# An antibody Fv against a Rhodanobacteraceae tautomerase

The target is a tautomerase from Rhodanobacteraceae.

Target sequence: MPIISVQMLSGRTPAQKSSFIKQVADIAVQTLEVPERAVTIVLTEISADDWGVGGRTMAEIRATSPEPTSA

Starting Fv: VH: QVQLQQPGAELVQPGTSVRLSCKASGYTFTTYWMHWVKQRPGQGLEWIGEILPKSGKANYNEKFKTKATLTVDKSSSTAYMQLSSLTSEDSAVYYCTRERRLSSSDDYWGQGTLVTVSA VL: DIQMTQSPASLSASVGETVTITCRASGNIGDRLAWYQQKQGKSPQLLVYNADILADGVPSRFSGSESGTQYSLKINSLQPEDFGSYYCQHLGPDTITFGSGTKLELK

All structures and effects on binding described here are computed by a model, not measured.

## Around target Arg37 and Glu33

Trial 1 makes VL R32E in the starting design, our first reference (each chain is numbered sequentially). VL Arg32, in CDR-L1, only grazes target Arg37 and Val39. The mutant scores below the reference and is dropped. The model cannot place it reliably on the target, so there are no new contacts to explain the loss.

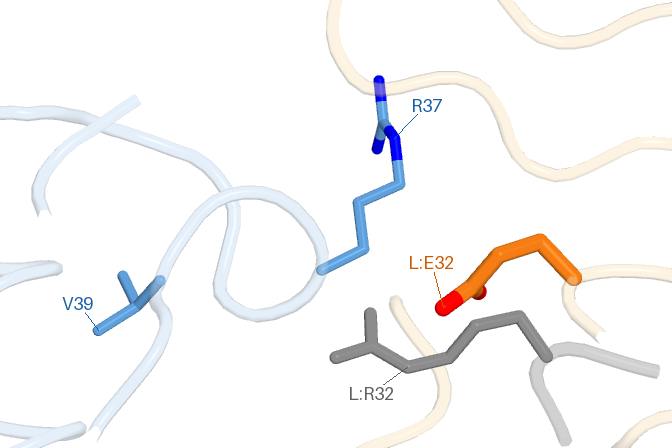
VL R32E near target Arg37 and Val39, with the old side chain gray, the new one orange and target residues blue. These views use one predicted model apiece and draw its polar contacts as dashes; the discussion ignores those that don't recur across predictions.

Trial 2 is VH E50D in CDR-H2, where VH Glu50 forms a salt bridge with target Arg37. The mutation is predicted to weaken binding greatly, and glutamate stays. No trustworthy pose emerges. Aspartate has the same charge but is one methylene shorter, so a plausible reading is that the salt bridge needs the full reach of glutamate.

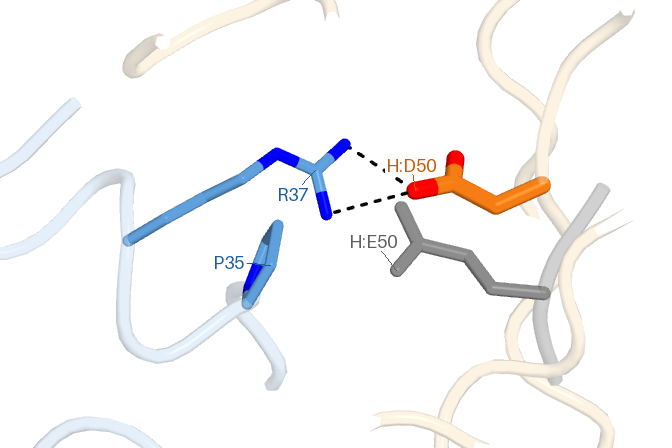
VH E50D beside target Pro35 and Arg37.

Trial 3, VH K57P, replaces a CDR-H2 lysine that hydrogen-bonds to the backbone of target Glu33. It scores about level with the reference and is not kept. The proline rests against target Glu33, while VH Ser55 gains a hydrogen bond to that residue. The new contacts may roughly repay the lost one.

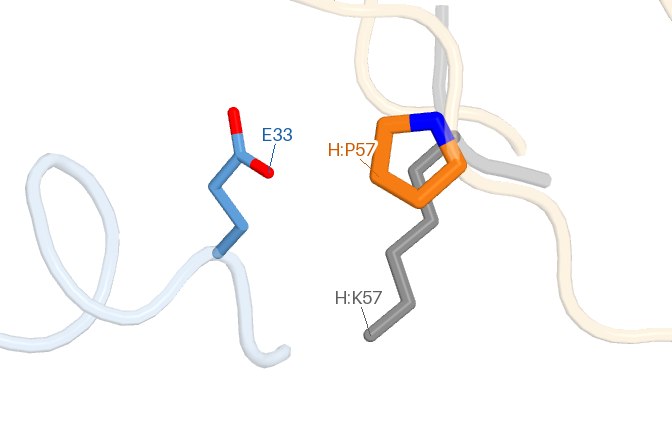
VH K57P beside target Glu33.

Trial 4 makes VL L91E in CDR-L3, where the leucine has only marginal contact with target Arg37. Predicted binding hardly changes, and the reference stands. The glutamate's contact is just as marginal, with no salt bridge. An opposite charge nearby apparently adds little unless the geometry lets the groups pair.

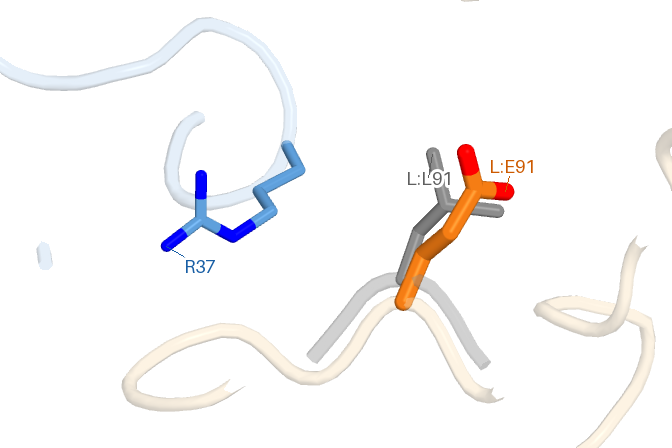
VL L91E near target Arg37.

## Facing the target helix at Asp26, Val29 and Gln30

Trial 5 is VH L52F, at a CDR-H2 leucine that lies against target Glu33. The mutation is predicted to stabilize the complex, and this design becomes the reference. VH Phe52 keeps the old contact and also reaches target Val29 and Gln30. Nearby, VH Trp33 now touches target Glu33 and VH Ser55 hydrogen-bonds to it. The broad aromatic ring probably covers helix surface that leucine leaves exposed.

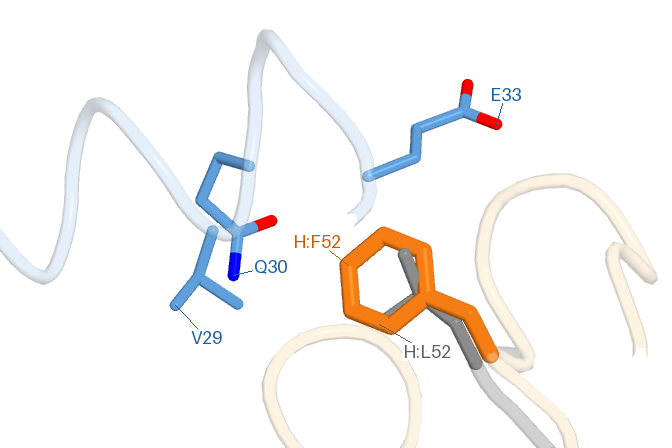
VH L52F with target Val29, Gln30 and Glu33.

Trial 6 makes VH R101Y in CDR-H3. VH Arg101 forms a salt bridge with target Asp26 and leans on target Glu36. The mutant scores above the reference and replaces it, now carrying VH L52F + R101Y. The tyrosine hydrogen-bonds to target Asp26 and still lies against Glu36, and VL Arg32 gains a hydrogen bond to the backbone of target Arg37. A salt bridge is not automatically the better contact, because burying charges and fixing a flexible side chain both carry a cost. Tyrosine may engage the same partners more cheaply.

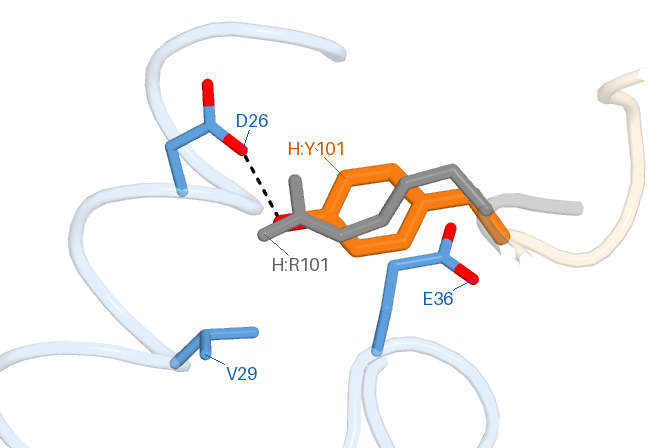
VH R101Y with target Asp26, Val29 and Glu36.

## The CDR3 loops at target Glu36 and Met1

Trial 7 is VH L102D. VH Leu102 hydrogen-bonds through its backbone to target Glu36 and sits against target Arg37. The mutant scores far below the reference and is discarded. Its pose is too uncertain to read contacts from. Aspartate might attract the arginine, but it also removes nonpolar surface and brings negative charge near target Glu36, and either could account for the loss.

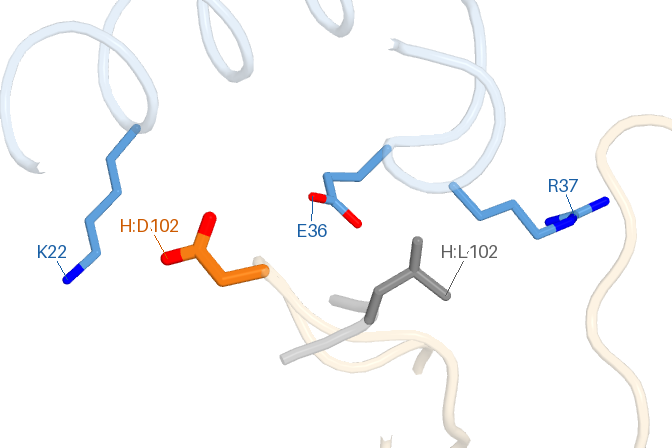
VH L102D laid onto the earlier design's pose, with target Lys22, Glu36 and Arg37.

Trial 8, VH E99W, changes a glutamate that hydrogen-bonds to the backbone of target Glu36 while sitting close to that residue's negative charge. It is predicted to destabilize the complex, so glutamate remains. The tryptophan finds no consistent contact, and the loop's interactions rearrange. VH Arg100 gains salt bridges with target Asp26 and Glu36, and VH Tyr101 touches target Arg37 but loses its bond to target Asp26. VH Leu102 loses both its backbone bond and its packing. Relieving the charge repulsion seems not to be worth this disruption.

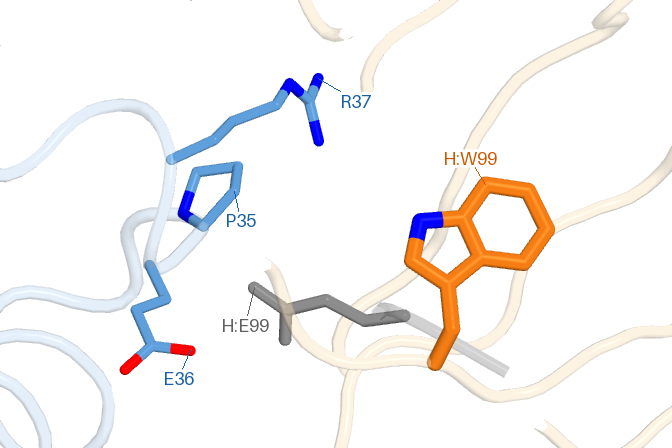
VH E99W with target Pro35, Glu36 and Arg37.

Trial 9 makes VL P93F, at a CDR-L3 proline that touches target Met1. The result is essentially a tie, and proline is retained. Phenylalanine contacts target Met1 and Ala38, while VH Glu50 loses its packing against target Pro35. The added surface appears to bring no net benefit.

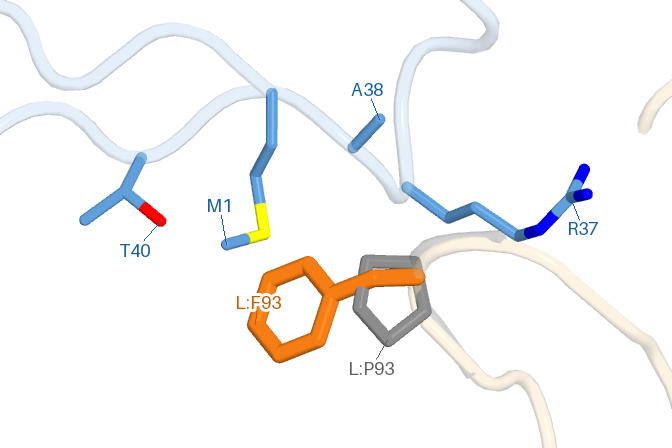
VL P93F with target Met1, Arg37, Ala38 and Thr40.

## CDR-H2 at target Glu33

Trial 10 is VH K57R, at the lysine bonded to the backbone of target Glu33. Predicted binding stays about the same, as does the choice of reference. Arginine hydrogen-bonds to the backbones of both target Leu32 and Glu33. Surface hydrogen bonds compete with water, which may be why the extra partner counts for little.

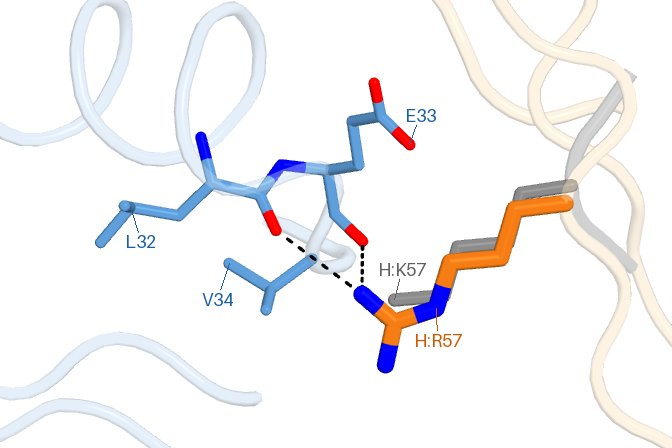
VH K57R with target Leu32, Glu33 and Val34.

Trial 11 repeats VH K57P, now on the VH L52F + R101Y background, where the lysine still bonds to the backbone of target Glu33. The mutation is predicted to strengthen binding and joins the reference. Proline again rests on target Glu33. In addition, VH Lys54 packs against that residue and hydrogen-bonds to the backbone of target Gln30, while the backbone of VH Ser55 bonds to target Glu33.

Proline restricts backbone motion and may hold the loop where its neighbors can engage. Since it was neutral in trial 3, the benefit seems to depend on context. Nearby VH Phe52 is the likelier partner, but these trials do not separate its role from that of VH Tyr101.

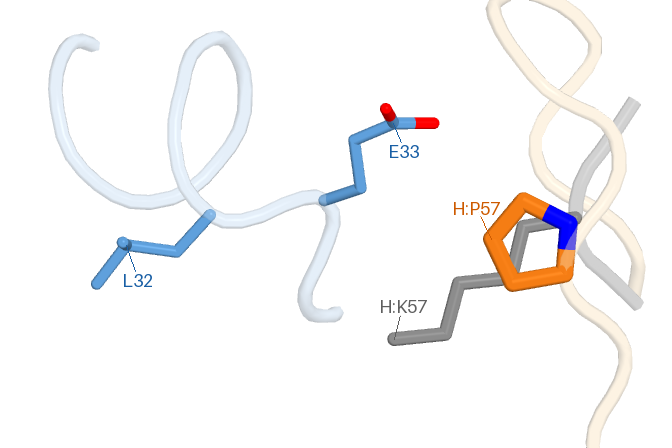
VH K57P with target Leu32 and Glu33.

Trial 12 makes VH S55V. VH Ser55 hydrogen-bonds to target Glu33 through both its backbone and its hydroxyl. The mutant scores below the reference and is set aside. Valine touches target Glu33 but makes neither bond, and VH Lys54 no longer packs there. A carboxylate is probably better served by a small hydrogen-bond donor than by a branched nonpolar group.

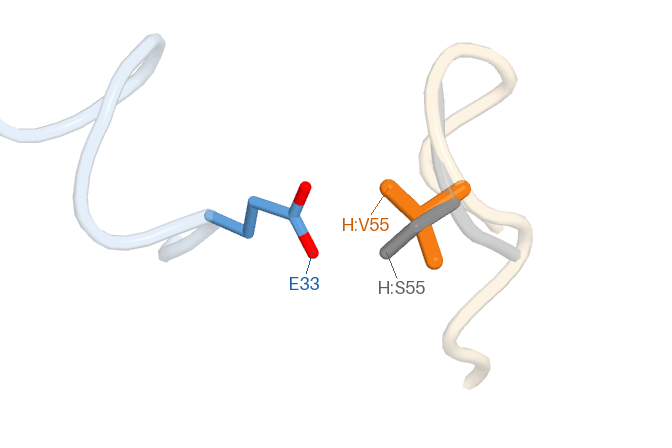
VH S55V beside target Glu33.

## The contacts with target Asp26 and Met1

Trial 13, VH Y101V, replaces the tyrosine that bonds to target Asp26 and lies against target Glu36. Predicted binding weakens, and tyrosine is kept. Valine loses the bond and only brushes target Glu36. VH Glu99 trades its hydrogen bond to the target backbone for a salt bridge with target Arg37, and VH Leu102 adds packing against target Glu36. These shifts apparently cannot make up for a side chain too short to span both acidic residues.

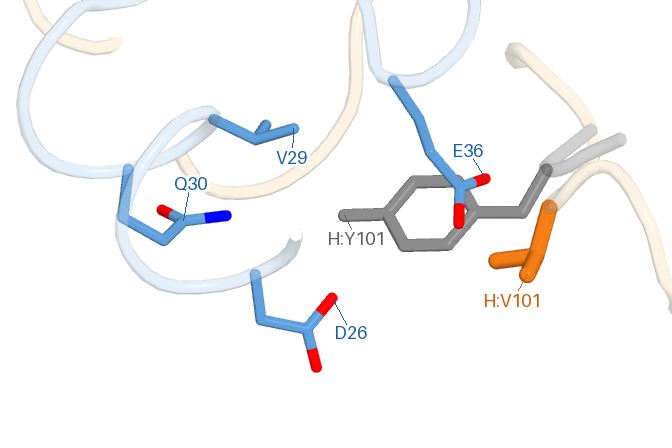
VH Y101V with target Asp26, Val29, Gln30 and Glu36.

Trial 14 is VL P93R, at the proline lying against target Met1. It is predicted to destabilize the complex severely and is rejected. Arginine still touches target Met1, and VH Tyr101 and Leu102 add packing against target Asp26 and Glu36, respectively. The contacts do not explain the loss. One possibility is repulsion from the target's amino terminus or its Arg37.

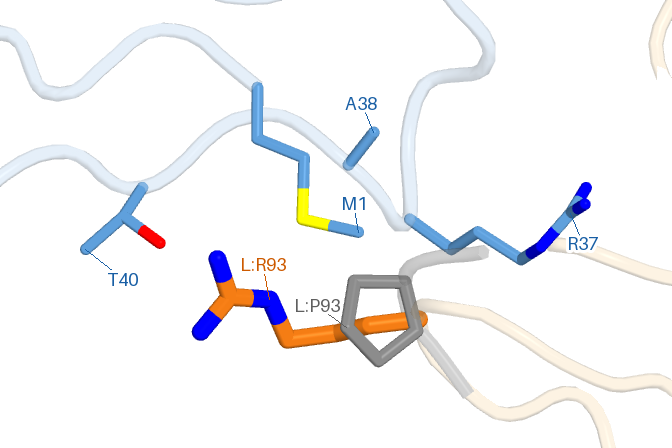
VL P93R with target Met1, Arg37, Ala38 and Thr40.

Trial 15 repeats VL P93F with VH Pro57 now present, again replacing the proline that contacts target Met1. The mutant scores on a par with the reference, which is unchanged. The ring once more reaches target Met1 and Ala38, this time with no contact lost elsewhere. Bulk seems to be tolerated here, suggesting that size alone is not arginine's problem.

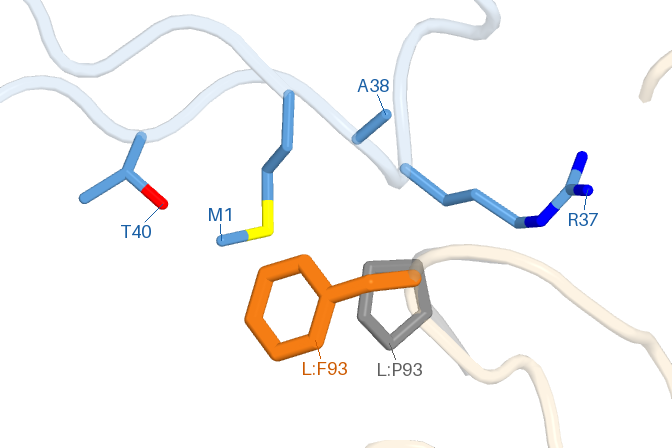
VL P93F near target Met1, Arg37, Ala38 and Thr40.

Trial 16 makes VH Y101R, restoring the starting residue where tyrosine engages target Asp26 and Glu36. It scores below the reference and is not adopted. Arginine recovers its salt bridge with target Asp26 and its packing against target Glu36. This agrees with trial 6 and supports the inference that a neutral ring with a hydroxyl suits the site better than a flexible cation.

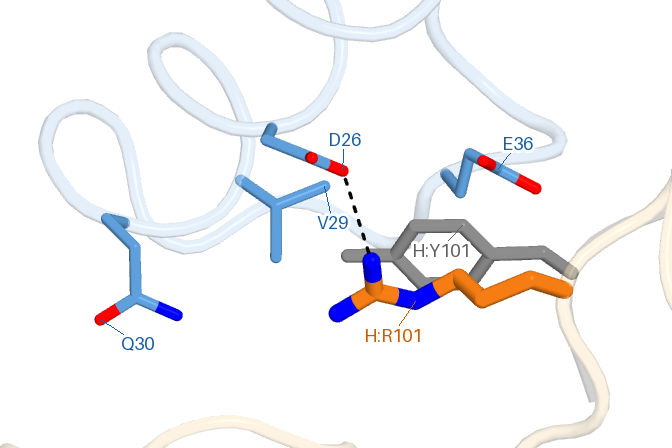
VH Y101R with target Asp26, Val29, Gln30 and Glu36.

## The whole interface

The best design is VH L52F + K57P + R101Y, with VL unchanged. It scores far above the starting design, and its predicted interface is moderately confident.

Final Fv: VH: QVQLQQPGAELVQPGTSVRLSCKASGYTFTTYWMHWVKQRPGQGLEWIGEIFPKSGPANYNEKFKTKATLTVDKSSSTAYMQLSSLTSEDSAVYYCTRERYLSSSDDYWGQGTLVTVSA VL: DIQMTQSPASLSASVGETVTITCRASGNIGDRLAWYQQKQGKSPQLLVYNADILADGVPSRFSGSESGTQYSLKINSLQPEDFGSYYCQHLGPDTITFGSGTKLELK

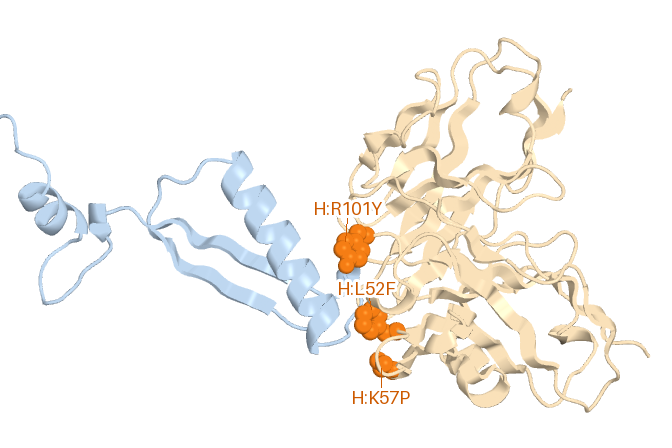
The final complex, with the target pale blue, the binder pale orange and the side chains that differ from the start as orange spheres.

The predictions favor a binder that surrounds target Glu33 through Arg37 and extends onto the helix at target Asp26 to Gln30. Around target Glu36 and Arg37, they favor full-length glutamate at VH 50, glutamate over a bulky ring at VH 99, and nonpolar leucine over aspartate at VH 102. VH Thr31 and Trp33 and VL Gly92, Asp94 and Ile96 also support the modelled interface, though no trial varies them.

Facing the helix, aromatic side chains are preferred: phenylalanine at VH 52 for packing, and tyrosine at VH 101 for packing plus a hydrogen bond. Target Glu33 is best matched by a small donor at VH 55 and, with both aromatics present, proline at VH 57.

The predictions give no reward for an acid at VL 91, a larger ring at VL 93 or arginine at VH 57. They argue against shortening VH Glu50, placing acids at VH 102 or VL 32, using valine at VH 55 or VH 101, and putting arginine at VH 101 or especially VL 93.